Student: A tyrosine sits on a helix of our target, the tRNA threonylcarbamoyladenosine biosynthesis protein TsaE from Suttonella, and an antibody Fv is modelled around it.

The target is: MIHEITTINQLKNTISQIFPSLTKGVIYLHGDLGSGKTTFVSLFLKQFGLQEQVSSPSYTLINEYTIDNIHILHADLYRLSSPDELIYLDVDEWEQRADTIFIEWPEKGLGYIPQPKFSITLTFNGKQRLLEWTNNVRL

The starting Fv is: VH: EVQLVESGGGLVKPGGSLKLSCAASGFTFSDNIMSWVRQTPEKRLEWVATIKRRSGKTYYPDSVKGRFTISRDNAKNSLYLQMSSLRSEDTAMYYCARLLYKQEIRIIKSYWGQGTSVTVSS VL: EIVLTQSPALMAASPGEKVTITCSVSLSVSPLFLFWYQQKSETSPKPWIYGASNLASGVPVRFSGSGSGTSYSLTISSMEAEDAATYYCQQLKGFPLTFGGGTKLEIK

This is the structural model for those sequences.
Amino acid sequence: MIHEITTINQLKNTISQIFPSLTKGVIYLHGDLGSGKTTFVSLFLKQFGLQEQVSSPSYTLINEYTIDNIHILHADLYRLSSPDELIYLDVDEWEQRADTIFIEWPEKGLGYIPQPKFSITLTFNGKQRLLEWTNNVRL
Amino acid sequence: EVQLVESGGGLVKPGGSLKLSCAASGFTFSDNIMSWVRQTPEKRLEWVATIKRRSGKTYYPDSVKGRFTISRDNAKNSLYLQMSSLRSEDTAMYYCARLLYKQEIRIIKSYWGQGTSVTVSS
Amino acid sequence: EIVLTQSPALMAASPGEKVTITCSVSLSVSPLFLFWYQQKSETSPKPWIYGASNLASGVPVRFSGSGSGTSYSLTISSMEAEDAATYYCQQLKGFPLTFGGGTKLEIK
């Protein structure tokens, strides 16, 4: 499925269509720098009642949030020094620790990160922003 | 003050068993990855076992896999190494080691105890 | 298995000399995973340098660490008698965790 999400309102509407409820499971976010991955996570979580601001986890690698006892882990692997650093982030416990897991730049952590329930690809072609999504994608 | 105090070393015959202990204080033990490292009489340093802080997942080199078991008791701030089927090449000073990953600044730190001696001899 | 090769295995230096000890790594590792230890006779190894270049608490500023990828070094800008020790490098990138064979540094 491919959606146009050039505007914030288009992105909000697309999130509501794909995710009518707070999804449990692992969500991969693919796309180049500036494609809107962190914005997607921010709008997703606000839509389901997150009160705090979502900040990019690019420096800390992981940020965590809670919405009504649903635990959320948001990882950005762009600055990962190597996939092996994930051992020290307890990656093998992420699915026990969180109900919803967003992983930006999942290709940086292949071999360690959990398998996705959804994969989201965000692209920008200079004029349009596109969202492609798949269910139960294996990488 | 961070302290790691190993105990339980001694003389044991080949094929025998021994259980090492490490008492930890001065830090939140349950938040730390723990390891055993040994130093042979030839002064070589060898990693022996690691146990993760929450999952309790364990890792071993092939040289000790199936013979040694690392475990932890977070309520007692204690780390253990159960050694069995001991061989002469297991003779070493055994150190308890704390690995601390400081996620916010992305630095790994290592802290070692004073060691406990294990001699495997006929 | 990641092999660490230290060079030289044994060296001596006079007071005031610059000392450089190398650690060659068989596979590229991030500096995050490269450690140095100092060990004196009858004591446990002490953490000396974390993450290739960060001095542990209490380490004199005459020590420094550098490197990336497959080549790392520990440098003493001006040798002192108390620096006589054995130095080990370690990688924490992957299991099995491995150490270099050590460099024994003596004072002349």

What surrounds that tyrosine?

Tutor: Target Tyr88 lies between the hydrophobic Ile87 and Leu89, flanked by Asp84 and Glu85 on one side and Asp90, Asp92 and Glu93 on the other. Binder residues carry HC or LC for heavy or light chain, numbered sequentially along each; unprefixed residues are the target's. Every structure and every verdict on binding here comes from computation, not measurement.

Student: The starting design is our reference. What comes of HC Lys52Arg, HC Ile105Arg, HC Ser110Thr and LC Leu97Met?

Tutor: The modelled interface improves, and all four mutations enter the reference. Like the lysine, HC Arg52 in CDR-H2 forms salt bridges with Asp90 and Asp92 and hydrogen-bonds to the Ile87 backbone. Its broad guanidinium group may suit clustered carboxylates better. The other new residues make no lasting target contact, but this step cannot apportion credit.

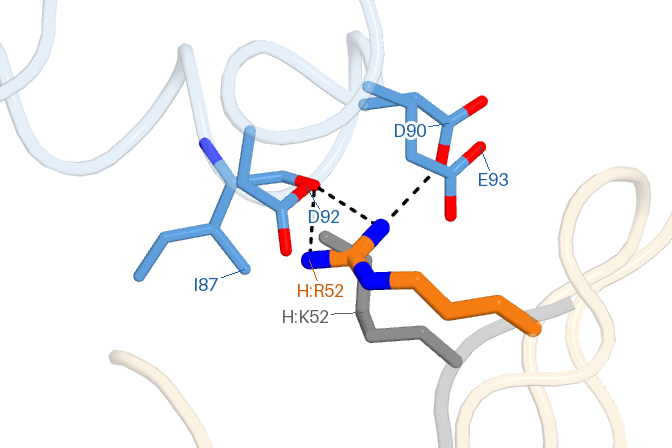
HC Lys52Arg near target Ile87, Asp90, Asp92 and Glu93, with the old side chain gray, the new one orange and target residues blue. The close-ups each come from a single predicted structure, whose polar contacts are dashed; only those that persist from model to model count as bonds in the text.

Student: What about HC Leu99Phe, LC Phe33Leu and LC Leu92Phe?

Tutor: They come out behind in the prediction, so the reference stands. In CDR-L1, the smaller LC Leu33 still meets Asp84 and Tyr88 but no longer Glu85. LC Phe92 keeps the backbone hydrogen bond to Tyr88, while HC Phe99 loses the leucine's faint touch on that ring. The HC Arg54 salt bridge with Asp90 also goes.

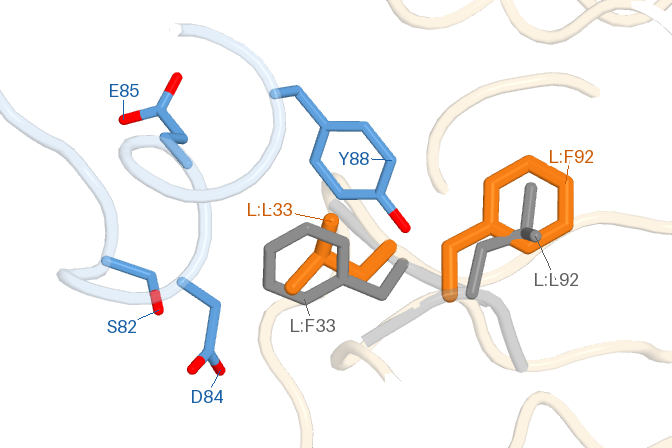
LC Phe33Leu and LC Leu92Phe beside target Asp84, Glu85 and Tyr88.

Student: How do HC Arg54His, HC Ser55Gly and HC Tyr101Thr fare?

Tutor: They are predicted to be very damaging. The variant cannot be placed reliably, so only the old contacts can guide us. HC Arg54 pairs with Asp90, HC Ser55 hydrogen-bonds to Glu93, and HC Tyr101 in CDR-H3 hydrogen-bonds to Glu85 while lying against Tyr88 and Leu89. Threonine probably cannot span that surface, though any of the changes could contribute.

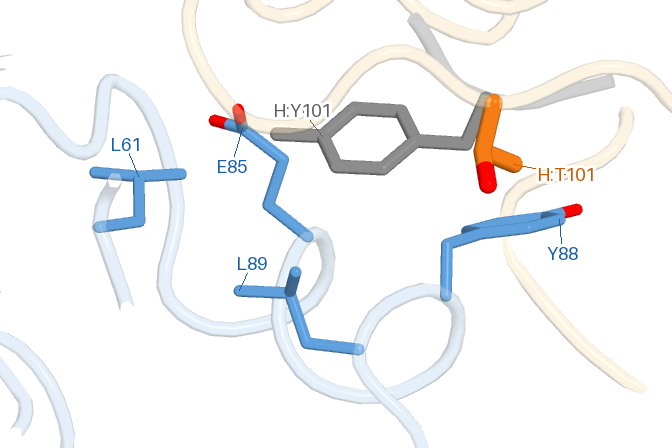
HC Tyr101Thr, laid onto the earlier design's pose, with target Leu61, Glu85, Tyr88 and Leu89.

Student: And HC Ile33Val, HC Arg52Leu, HC Ile108Thr and LC Leu32Ile?

Tutor: That step is computed to be strongly unfavorable, again without a trustworthy pose. Leucine cannot make the salt bridges of HC Arg52. In the reference, HC Ile33 and HC Ile108 rest against Tyr88, and LC Leu32 against Glu85, so packing may suffer along with charge pairing.

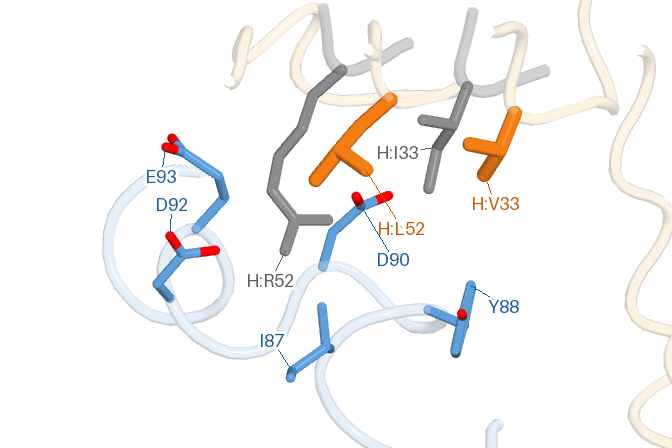
HC Arg52Leu and HC Ile33Val with target Ile87, Tyr88, Asp90 and Asp92.

Student: Suppose we take HC Arg52Lys, LC Ser30Ala, LC Leu32Phe and LC Phe95Glu.

Tutor: The modelled interface deteriorates. HC Lys52 retains the salt bridges but not the arginine's packing against Ile87. LC Ala30 and LC Phe32 settle against Ser81, while LC Glu95 gives up the phenylalanine's glancing contact with Ile87 and Tyr88. An extra carboxylate may be unwelcome near such an acidic site.

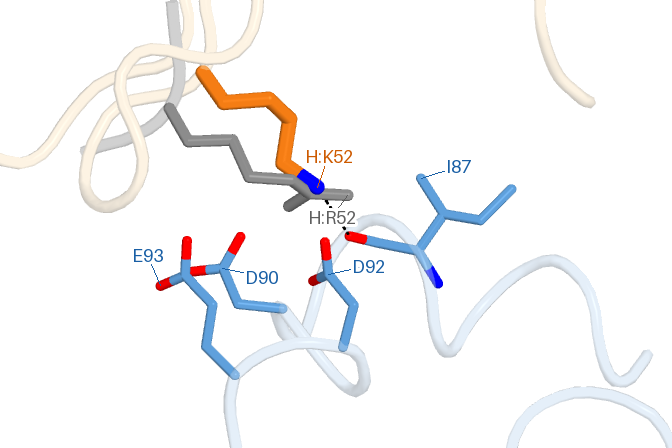
HC Arg52Lys among target Ile87, Asp90, Asp92 and Glu93.

Student: What happens with HC Arg54Asp, HC Glu104Ile, HC Ile108Leu and LC Leu92Met?

Tutor: The set is predicted to be tolerated, about level with the reference, and is not adopted. HC Asp54 loses the Asp90 salt bridge but also removes a positive charge from beside Arg97, and these effects may offset each other. HC Ile104 gains a backbone hydrogen bond to Arg79, and HC Leu108 and LC Met92 preserve the contacts with Tyr88.

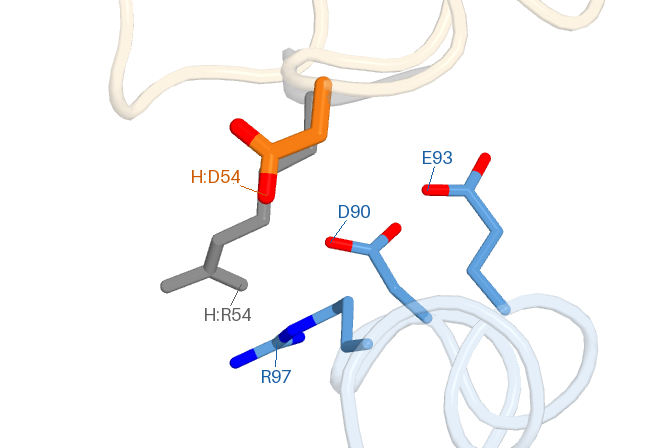
HC Arg54Asp with target Asp90, Glu93 and Arg97.

Student: How about HC Ile33Tyr, HC Arg52Met, HC Arg54Asp and HC Arg106Lys?

Tutor: This variant comes out far behind in the prediction. HC Tyr33 adds hydrogen bonds to Asp90 and the Tyr88 backbone, but HC Met52 only grazes the target, and neither it nor HC Asp54 forms a salt bridge. HC Lys106 still pairs with Glu85, though it stops packing against Arg79. Since HC Arg54Asp also appears in a tolerated set, the lost charge at HC 52 is a likelier cause.

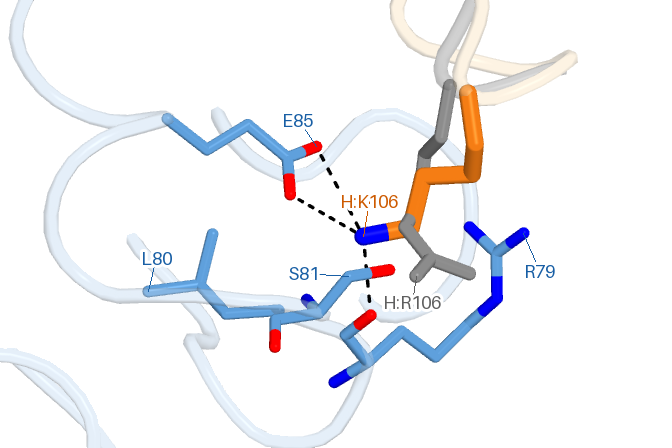
HC Arg106Lys beside target Arg79, Leu80, Ser81 and Glu85.

Student: What do HC Arg54Glu, HC Tyr101Trp and HC Arg106Gln do?

Tutor: The modelled interface deteriorates sharply, and no dependable pose emerges. In the reference, both HC Tyr101 and HC Arg106 engage Glu85. Tryptophan lacks the hydroxyl and glutamine the charge, so that acid plausibly loses its polar partners, while HC Glu54 cannot pair with Asp90.

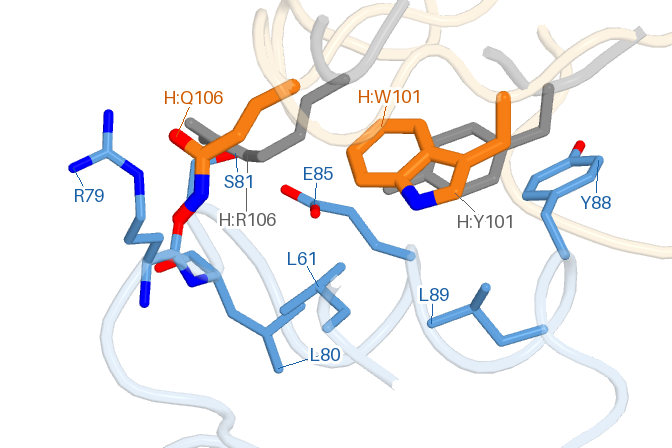
HC Arg106Gln and HC Tyr101Trp with target Arg79, Glu85, Tyr88 and Leu89.

Student: And HC Lys57Arg, LC Leu32Phe and LC Gly94Asn?

Tutor: Together they are computed to be unfavorable. HC Arg57 gains a salt bridge with Asp92, LC Phe32 lies against Glu85 as the leucine does, and LC Asn94 loses only a marginal contact with Ile87. These contacts do not explain the decline.

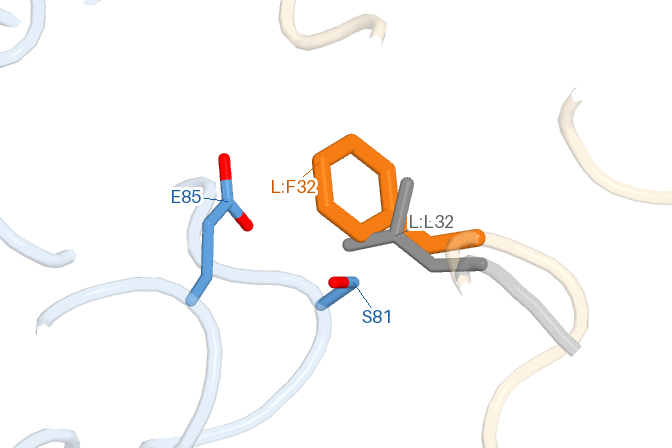
LC Leu32Phe next to target Ser81 and Glu85.

Student: Where do HC Lys57Asn, HC Tyr101Leu, LC Ser30Tyr and LC Leu92Ile land?

Tutor: Behind the reference in the prediction. HC Leu101 still covers Tyr88 and Leu89 but lets go of Glu85, and HC Arg54 loses its salt bridge. HC Asn57 now hydrogen-bonds to Asp92, LC Tyr30 leans on Ser81 and LC Ile92 on Tyr88, apparently without making up the difference. Hydrophobic bulk alone may be insufficient at HC 101.

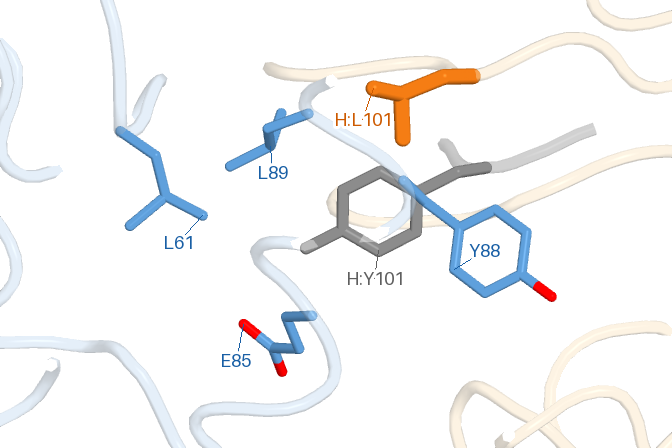
HC Tyr101Leu with target Leu61, Glu85, Tyr88 and Leu89.

Student: What follows from HC Arg52Val, HC Arg54Tyr and HC Ile108Gln?

Tutor: They are predicted to be severely damaging. HC Val52 loses contact with the target, and HC Tyr54 trades a salt bridge for packing against Asp90 and Glu93. HC Gln108 stays on Tyr88, but LC Lys93 parts from Asp84. Neutral contact seems a poor substitute for charge pairing here.

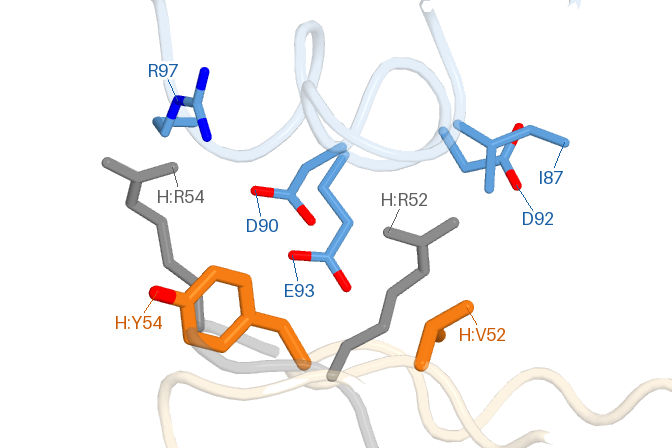
HC Arg54Tyr and HC Arg52Val near target Asp90, Asp92, Glu93 and Arg97.

Student: What about LC Phe33Leu, LC Leu92Phe and LC Pro96Thr?

Tutor: This step comes out ahead in the prediction and becomes the reference. LC Leu33 keeps only its Tyr88 contact, while LC Phe92 in CDR-L3 adds packing against that ring to its backbone hydrogen bond. HC Gln103 and HC Arg106 gain hydrogen bonds to the backbones of Ile62 and Tyr59, respectively, although HC Arg52 leaves Ile87 and HC Ile33 leaves Tyr88.

The same pair at LC 33 and LC 92 falls behind when accompanied by HC Leu99Phe. So either that mutation hurts, or LC Thr96 helps without steady target contact, perhaps by relaxing its loop, or both.

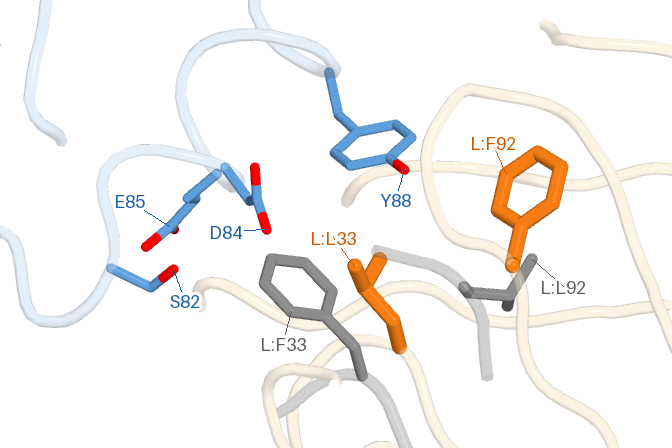
LC Phe33Leu and LC Leu92Phe with target Ser82, Asp84, Glu85 and Tyr88.

Student: From that reference, how do HC Arg52Glu, LC Gly94Ile and LC Phe95Glu fare?

Tutor: They are computed to be highly unfavorable. Where HC Arg52 now bridges Asp90, Asp92 and Glu93, glutamate puts a negative charge beside Asp92, presumably repelling it. Tyr88 also loses the backbone hydrogen bond from LC Gly94 and the packing from LC Phe95 and LC Leu33.

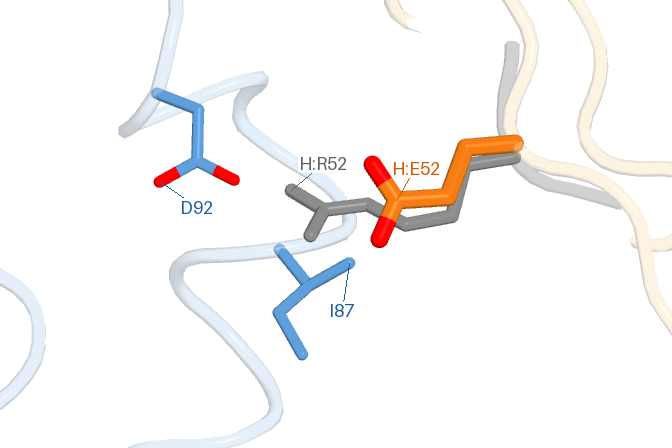
HC Arg52Glu, with the old binder laid onto the new pose, beside target Ile87 and Asp92.

Student: And HC Arg54Trp, LC Leu32Asn and LC Phe92Tyr?

Tutor: The modelled interface deteriorates greatly. HC Trp54 spreads over Asp90, Glu93, Trp94 and Arg97 but forfeits the salt bridge. LC Asn32 scarcely reaches Glu85, LC Tyr92 loses the backbone hydrogen bond to Tyr88, and LC Lys93 no longer pairs with Asp84. The cost may be shared between the chains.

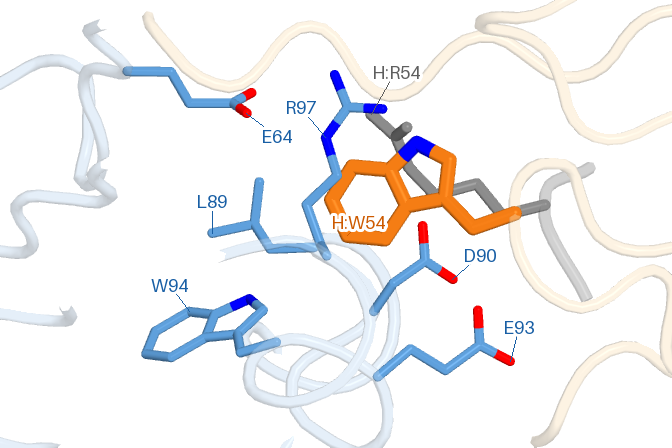
HC Arg54Trp with target Asp90, Glu93, Trp94 and Arg97.

Student: Which design is best overall?

Tutor: The one carrying HC Lys52Arg, HC Ile105Arg, HC Ser110Thr, LC Phe33Leu, LC Leu92Phe, LC Pro96Thr and LC Leu97Met. It comes out far ahead of the start in the prediction, with a confidently modelled interface.

Its sequence is: VH: EVQLVESGGGLVKPGGSLKLSCAASGFTFSDNIMSWVRQTPEKRLEWVATIRRRSGKTYYPDSVKGRFTISRDNAKNSLYLQMSSLRSEDTAMYYCARLLYKQERRIIKTYWGQGTSVTVSS VL: EIVLTQSPALMAASPGEKVTITCSVSLSVSPLLLFWYQQKSETSPKPWIYGASNLASGVPVRFSGSGSGTSYSLTISSMEAEDAATYYCQQFKGFTMTFGGGTKLEIK

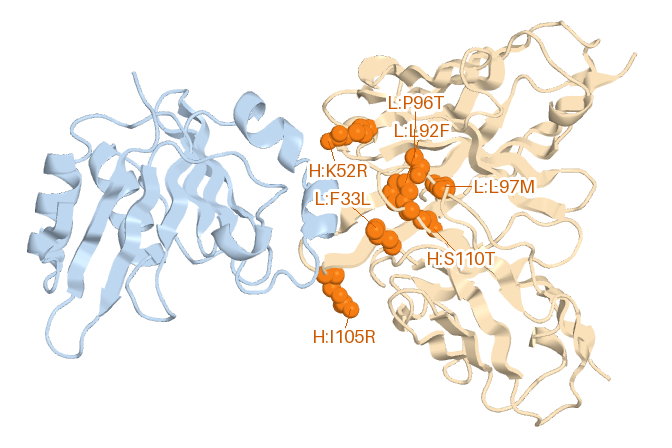
The whole final complex, with the target pale blue, the binder pale orange and side chains that differ from the start as orange spheres.

Student: So what does this target want from a binder?

Tutor: Because the mutations come in groups, each preference is an inference. The predictions favor positive charge in CDR-H2 facing Asp90, Asp92 and Glu93, above all arginine at HC 52, with HC 54 apparently more negotiable. They favor tyrosine at HC 101 and arginine at HC 106 as partners for Glu85, and keeping LC Lys93 paired with Asp84. Around Tyr88 they favor a hydrophobic lining of HC Ile108, LC Leu33, LC Phe92 and LC Phe95, supported by hydrogen bonds from the CDR-L3 backbone.

They disfavor designs with a neutral or acidic residue at HC 52, glutamate at LC 95, a large aromatic residue at HC 54, or fewer polar partners for Glu85.